The binder covered a surface of probable cold shock protein A where aromatic side chains lie exposed on β-strands, bordered by loops carrying acidic and basic residues.

Target sequence: MPQGTVKWFNEEKGFGFITPDDGGKDLFVHFSAITGSTGFRTLQENQRVQFEVQASDRGPQAASVSVI

Starting antibody Fv: VH: QVQLVQSGAEVKKPGASVKVSCKASGYTFDDYFINWMRQAPGQGLEWMGWIFVLFDETKYADKFQGRVTFTLDTSISTAYMELSRLRSDDTAVYYCARDNVKGSTGMEYWGQGTLVTVSS VL: DVVMTQSPLSLPVTLGQPASISCRSSQSLLDNGGNTYLHWYLQKPGQSPQLLIYKTSNRASGVPDRFSGSGSGTDFTLKISRVEAEDVGVYYCMQSSPDLGTFGQGTKLEIK

Here is the predicted structure of the unmutated complex.
Amino acid sequence: MPQGTVKWFNEEKGFGFITPDDGGKDLFVHFSAITGSTGFRTLQENQRVQFEVQASDRGPQAASVSVI
Amino acid sequence: QVQLVQSGAEVKKPGASVKVSCKASGYTFDDYFINWMRQAPGQGLEWMGWIFVLFDETKYADKFQGRVTFTLDTSISTAYMELSRLRSDDTAVYYCARDNVKGSTGMEYWGQGTLVTVSS
Amino acid sequence: DVVMTQSPLSLPVTLGQPASISCRSSQSLLDNGGNTYLHWYLQKPGQSPQLLIYKTSNRASGVPDRFSGSGSGTDFTLKISRVEAEDVGVYYCMQSSPDLGTFGQGTKLEIK
């Protein structure tokens, strides 16, 4: 599974970006894509995550995101 | 240096649409939220929603859902708010304001406001 | 729906005296992460609003330290330690979380 680091996540607005380990483009992550869980659908800057890449009309975005 | 400059006043008839522009300068447009507010004459501020520029992600207040659309033209660093099916109680000054992607520091920079008058 | 209620709605103050404005929310603004997204704005006559305080107690850049914010849960206060002529205008509290933004009705500060 692809892994990366949370670049930022805005808890107030419910989305953020992940920097992939493979050096690809930063990926949009919506809070609804966060799984695995703690009951909180949020992320913290610099958290390590695993995810899937999902195509969208606005480019690739993160899916099935979980903290590792 | 950071500036948000809005389009000029508009007079519209009920049932029409209005499109207000908000041109940004002095910063990297892509990395911020643009919020939209309005203020009816003699009344308080009302939040309408926001757009995140880089990903074109939007949020609309429930009251305006279905009547308001936020759009962008990133080639000219401009955000737009379009409100349709106008009523007389949509008469207000409309504001855009910039919000930071990190830290949730509130809306530090506001446009000058655009008066929209809806009258028969 | 979160309702923000300010008091007083009209606040005449003598120059140099303190002023205090209350803002109460219909539900707790404390989120699960311990953050409280309660902000204060000042709209001077004929101007766009300007940010004074963000996240309860943080002064925005360039805001004099005579302005302070405090509170938690549902009860929040903006204080001005010594009112100056330039402080005249309408003060709004605003919550930006949960999901939707909501302003209070405004408090008009005037010099008496």

All structures and shifts in binding were computed, with none measured experimentally. Numbering runs sequentially along each chain; binder residues are marked VH or VL, and unmarked residues belong to the target.

The first candidate, VH p.Asp56Gly in CDR-H2, scored level with the starting design, which remained the current lead. The aspartate had a backbone hydrogen bond with target Arg58, whereas glycine made no lasting contact, suggesting that the bond contributed little here.

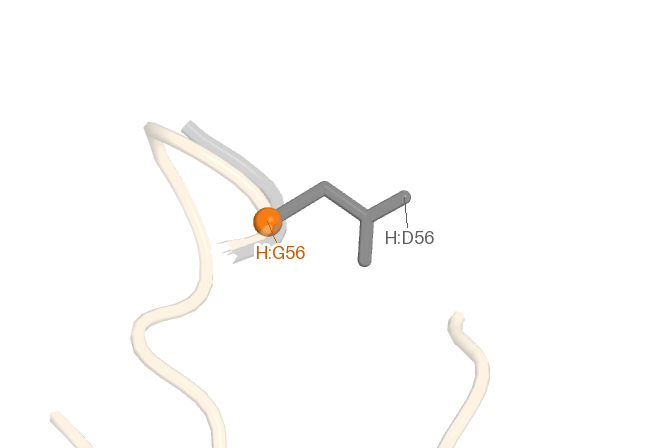
VH p.Asp56Gly, with the old binder overlaid on the new pose; close-ups show old side chains gray, new ones orange and target residues blue, though none is near enough here. These views use one predicted model apiece and draw its polar contacts as dashes; the text counts only contacts that most of the models share.

Next door, VH p.Phe55Ile left predicted affinity about the same and was set aside. Phenylalanine had rested against target Phe28 and Arg58; isoleucine lay against Phe17 and Phe28, preserving a hydrophobic contact. Elsewhere, VL Tyr37 gained packing and a hydrogen bond with Glu11, and VL His39 bonded to Glu12, without net benefit.

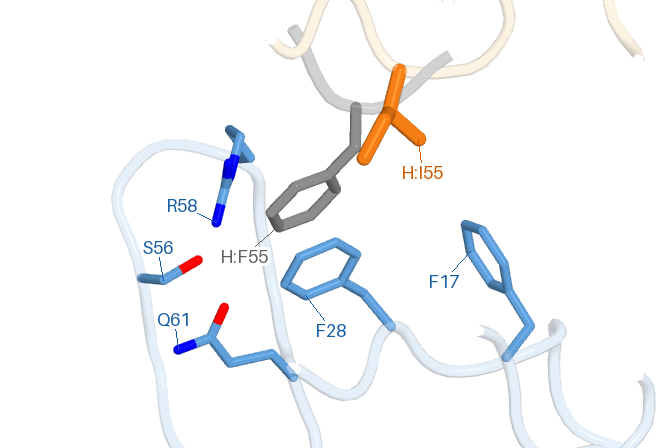
VH p.Phe55Ile beside target Phe17, Phe28 and Arg58.

In CDR-H3, VH p.Val101Glu lowered computed binding. Valine had packed against target Trp8 and formed a backbone hydrogen bond with Asn10. The variant could not be placed reliably, but a carboxylate plausibly fitted poorly beside an indole ring and an acidic loop.

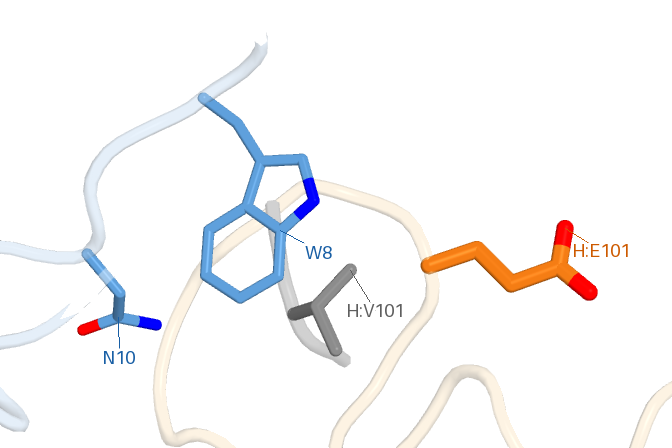
VH p.Val101Glu superimposed on the earlier pose, with target Trp8 and Asn10.

The candidate with VH p.Phe33Gln in CDR-H1 scored below the current lead. The ring had lain against target Lys13 and Phe15, and glutamine yielded no dependable pose. A polar amide was probably a poor substitute for that nonpolar surface.

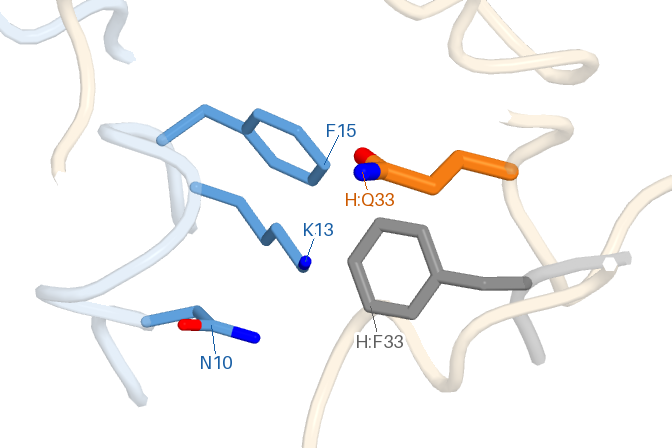
VH p.Phe33Gln with target Asn10, Lys13 and Phe15.

With VH p.Val101Tyr, predicted affinity held steady, and valine stayed. Tyrosine preserved both the Trp8 packing and the backbone bond to Asn10, while the extra VL contacts with Glu11 and Glu12 reappeared. The position seemed to tolerate bulk better than negative charge.

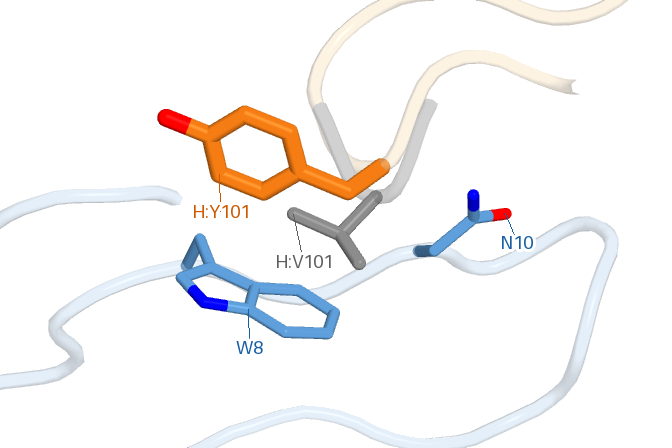
VH p.Val101Tyr beside target Trp8 and Asn10.

Combining VH p.Trp50Met, p.Phe55Trp, p.Val101Ile and p.Ser104Thr made no appreciable difference to computed binding, and the set was dropped. VH Trp55 added target Phe17 to that position's Phe28 and Arg58 contacts, and VH Ile101 behaved like valine. However, VH Met50 kept Lys13 but lost Phe15, VH Thr104 lost the hydrogen bond to Glu12, and VH Lys102 left Trp8. Gains and losses may have cancelled.

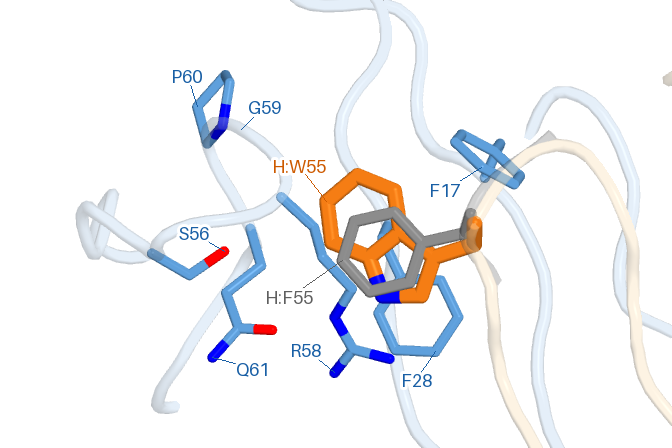
VH p.Phe55Trp among target residues including Phe17, Phe28 and Arg58.

In CDR-L1, VL p.Asn32Val was expected neither to help nor to hurt, and was not retained. Packing moved from target Phe40 to Glu11 and Thr42, apparently an even exchange.

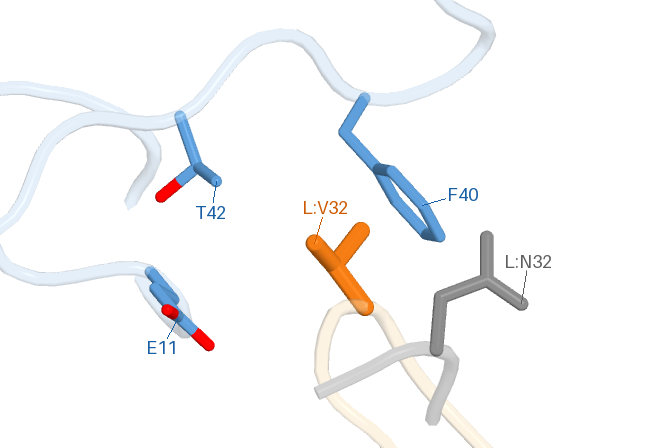
VL p.Asn32Val with target Glu11, Phe40 and Thr42.

VH p.Asn100Gly scored on a par with the current lead. Asparagine had only grazed target Asn10, while glycine formed a backbone hydrogen bond with it. VL Tyr37 and VL His39 again gained bonds to the acidic loop, yet these additions did not displace the starting design.

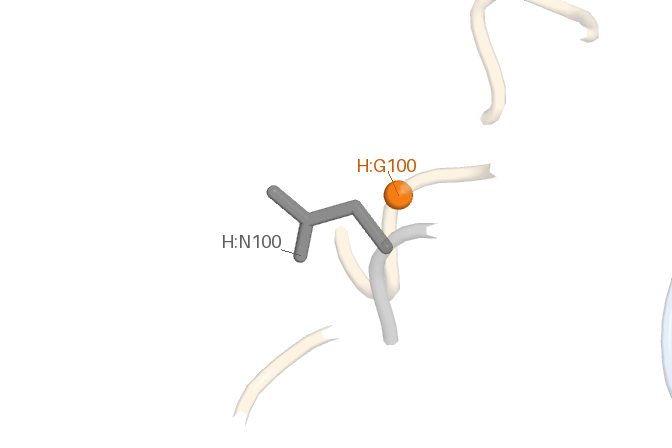
VH p.Asn100Gly, with no target residue close enough to show.

Computed binding was essentially unchanged by VH p.Leu54Ile, so leucine stayed. It had merely brushed target Phe17, and isoleucine found no consistent partner, so there was probably little to lose.

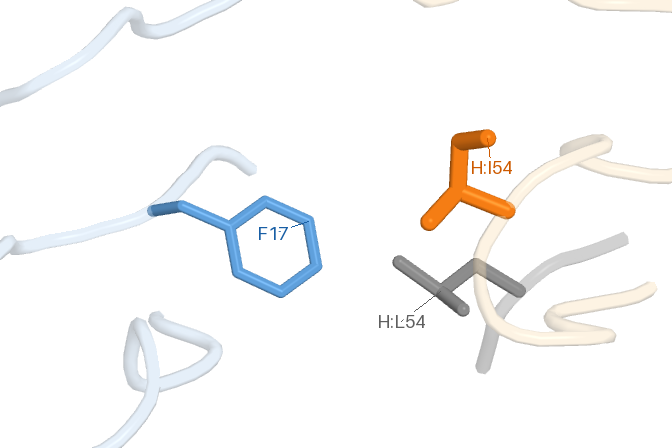
VH p.Leu54Ile near target Phe17.

With VL p.Asp31Leu, predicted affinity increased, and this candidate became the current lead. Aspartate had placed a negative charge near target Glu11; leucine packed against that residue instead. Glu11 also gained a backbone hydrogen bond with VL Gly33, plus packing and a hydrogen bond from VL Tyr37, although VH Phe52 lost Phe17. Relief of charge repulsion was a likely cause, since the same VL Tyr37 contacts had appeared earlier without benefit.

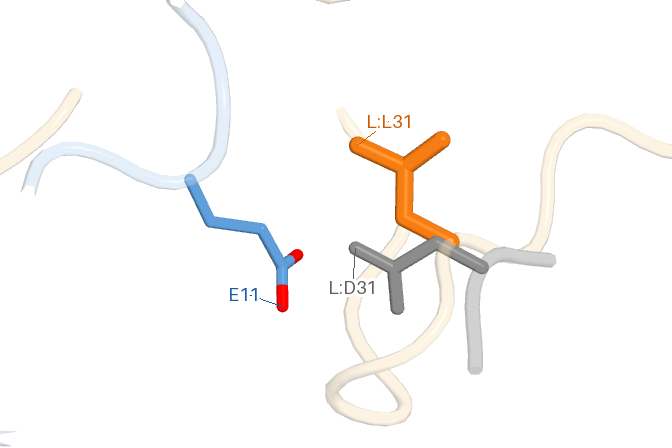
VL p.Asp31Leu beside target Glu11, with the old binder overlaid on the new pose.

The next candidate combined VH p.Phe33Leu, p.Phe55Trp and p.Glu57Leu with VL p.Ser97Gly; computed binding went up, and all four were carried forward. VH Phe55, which packed only against target Phe17 in the preceding lead, gave way to a tryptophan spanning Phe17, Phe28, Arg58 and Gly59. VH Leu57 surrendered glutamate's salt bridge to Arg58 but kept Phe28 and added Phe15, while VH Asp56 took over the bridge. VH Leu33 retained Lys13 and Phe15, and VL position 97 remained at the fringe of Glu12. Fuller hydrophobic coverage of the aromatic strands may explain the gain, though no single change could be credited.

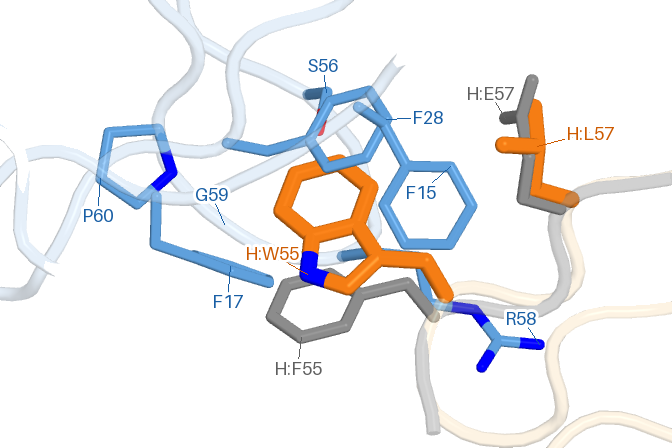
VH p.Phe55Trp and p.Glu57Leu near target Phe15, Phe17, Phe28 and Arg58, with the old binder overlaid on the new pose.

Together, VH p.Leu54Gly, p.Trp55Ser and p.Ser104Asp and VL p.Ser96Asp scored far below the current lead. No trustworthy pose emerged, leaving only the former contacts as evidence. Both replaced serines had hydrogen-bonded to target Glu12, which aspartates would probably repel. Serine could hardly match the broad packing of VH Trp55, whereas VH Leu54 had only skimmed Arg58. Each change's share remained unresolved.

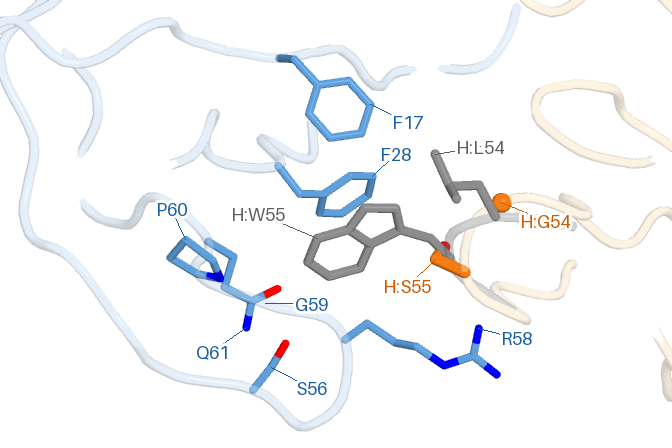
VH p.Trp55Ser and p.Leu54Gly superimposed on the earlier pose, near target Phe17, Phe28 and Arg58.

For VH p.Trp55Asp, p.Asn100Val and p.Val101Thr with VL p.Gly33Asn, predicted affinity decreased sharply. VH Asp55 held none of the tryptophan's contacts, and VH Asp56 lost its packing and salt bridge with Arg58. VH Thr101 kept Trp8 and Asn10 but lost Phe15, and VH Asp99 came near the like-charged Glu12. Hydrogen bonds from VH Val100 to Asn10 and VL Asn33 to Glu11 did not compensate. Uncovering the aromatic patch was a plausible contributor, though it was not tested alone.

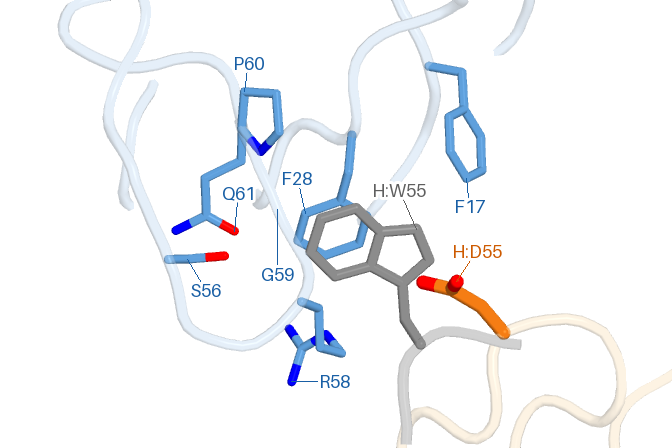
VH p.Trp55Asp with target Phe17, Phe28, Arg58 and Gly59.

In CDR-L3, VL p.Pro98His left computed binding roughly where it was and was not adopted. Proline had lightly touched target Glu11, Glu12 and Lys13; histidine made no persistent contact. VL Asn35 lost its bond to Glu11 and VL Ser96 its packing against Glu12, at no evident cost.

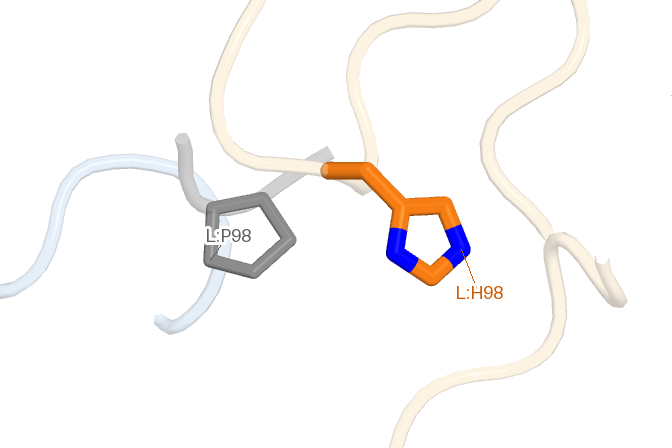
VL p.Pro98His, with the old binder overlaid on the new pose and no target residue within drawing range.

VL p.Tyr37Asn was expected to hurt binding. Tyrosine had hydrogen-bonded to target Glu11 and packed against both Glu11 and Glu12, but asparagine retained only the Glu12 packing. Although polar, it was presumably too short to reach Glu11.

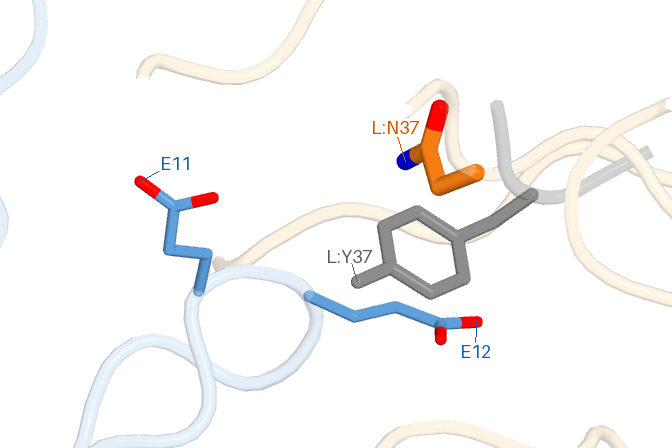
VL p.Tyr37Asn beside target Glu11 and Glu12.

With VH p.Trp50Ile and p.Val53Gln plus VL p.Asn32Ile and p.Tyr37His, computed binding went down steeply. VH Ile50 kept Lys13 but lost Phe15, VH Gln53 lost a marginal contact with Arg58, and VL Ile32 only grazed Phe40. VL His37 still packed against both target glutamates, but Glu11 lost its hydrogen bonds with that position and VL Gly33. Simultaneous erosion at the strands and the acidic loop may account for the drop.

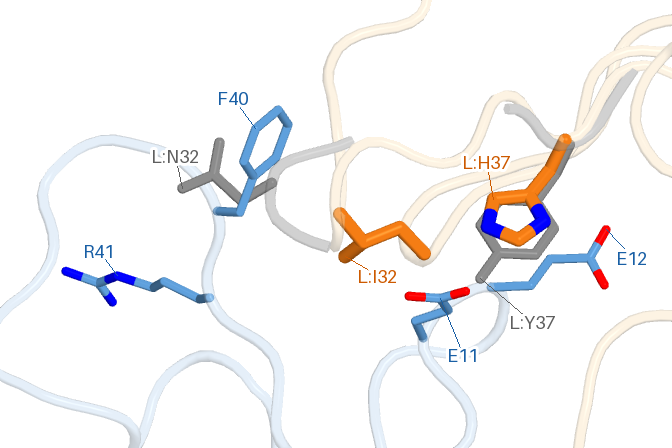
VL p.Asn32Ile and p.Tyr37His near target Glu11, Glu12, Phe40 and Arg41, with the old binder overlaid on the new pose.

VH p.Asp56Gly, now made on the current lead, increased predicted affinity and was kept. Aspartate's packing and salt bridge with target Arg58 gave way to a faint contact, while VH Trp55 gained a backbone hydrogen bond with that arginine. Glycine's flexibility may have let the remodelled CDR-H2 settle better. The same change had been neutral in the starting design, so its value appeared to depend on the surrounding sequence.

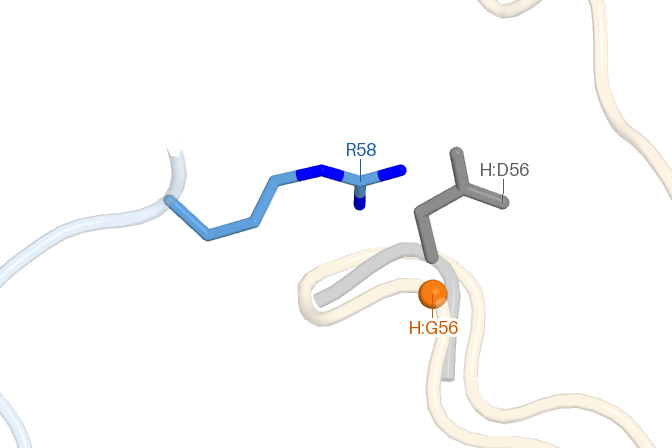
VH p.Asp56Gly beside target Arg58.

This last candidate was the best overall, scoring far above the start with a confidently predicted interface. It carried VH p.Phe33Leu, p.Phe55Trp, p.Asp56Gly and p.Glu57Leu, with VL p.Asp31Leu and p.Ser97Gly.

Final sequence: VH: QVQLVQSGAEVKKPGASVKVSCKASGYTFDDYLINWMRQAPGQGLEWMGWIFVLWGLTKYADKFQGRVTFTLDTSISTAYMELSRLRSDDTAVYYCARDNVKGSTGMEYWGQGTLVTVSS VL: DVVMTQSPLSLPVTLGQPASISCRSSQSLLLNGGNTYLHWYLQKPGQSPQLLIYKTSNRASGVPDRFSGSGSGTDFTLKISRVEAEDVGVYYCMQSGPDLGTFGQGTKLEIK

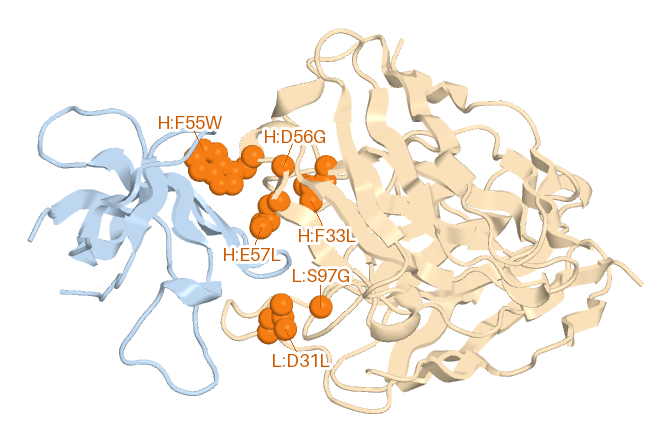
The final complex, with the target pale blue, the binder pale orange and side chains differing from the start as orange spheres.

For this target, the predictions favored hydrophobic cover over Trp8, Phe15, Phe17 and Phe28. VH supplied it through aromatic Trp50, Phe52 and Trp55 and aliphatic Leu33, Leu57 and Val101. In that setting, glycine at VH 56, accompanied by backbone bonding from its neighbors to target Arg58, was preferred to a salt-bridging aspartate.

At the charged loop, the favored design paired VH Asp99 with target Lys13 and met Glu11 and Glu12 with neutral groups: VL Leu31 for packing, VL Tyr37 for reach and hydrogen bonding, and the hydroxyls of VH Ser104 and VL Ser96. The predictions argued against acidic side chains at VL 31 or VH 101, glutamine at VH 33 and asparagine at VL 37. On evidence from combined changes only, they also disfavored small polar residues at VH 55 and aspartates facing target Glu12.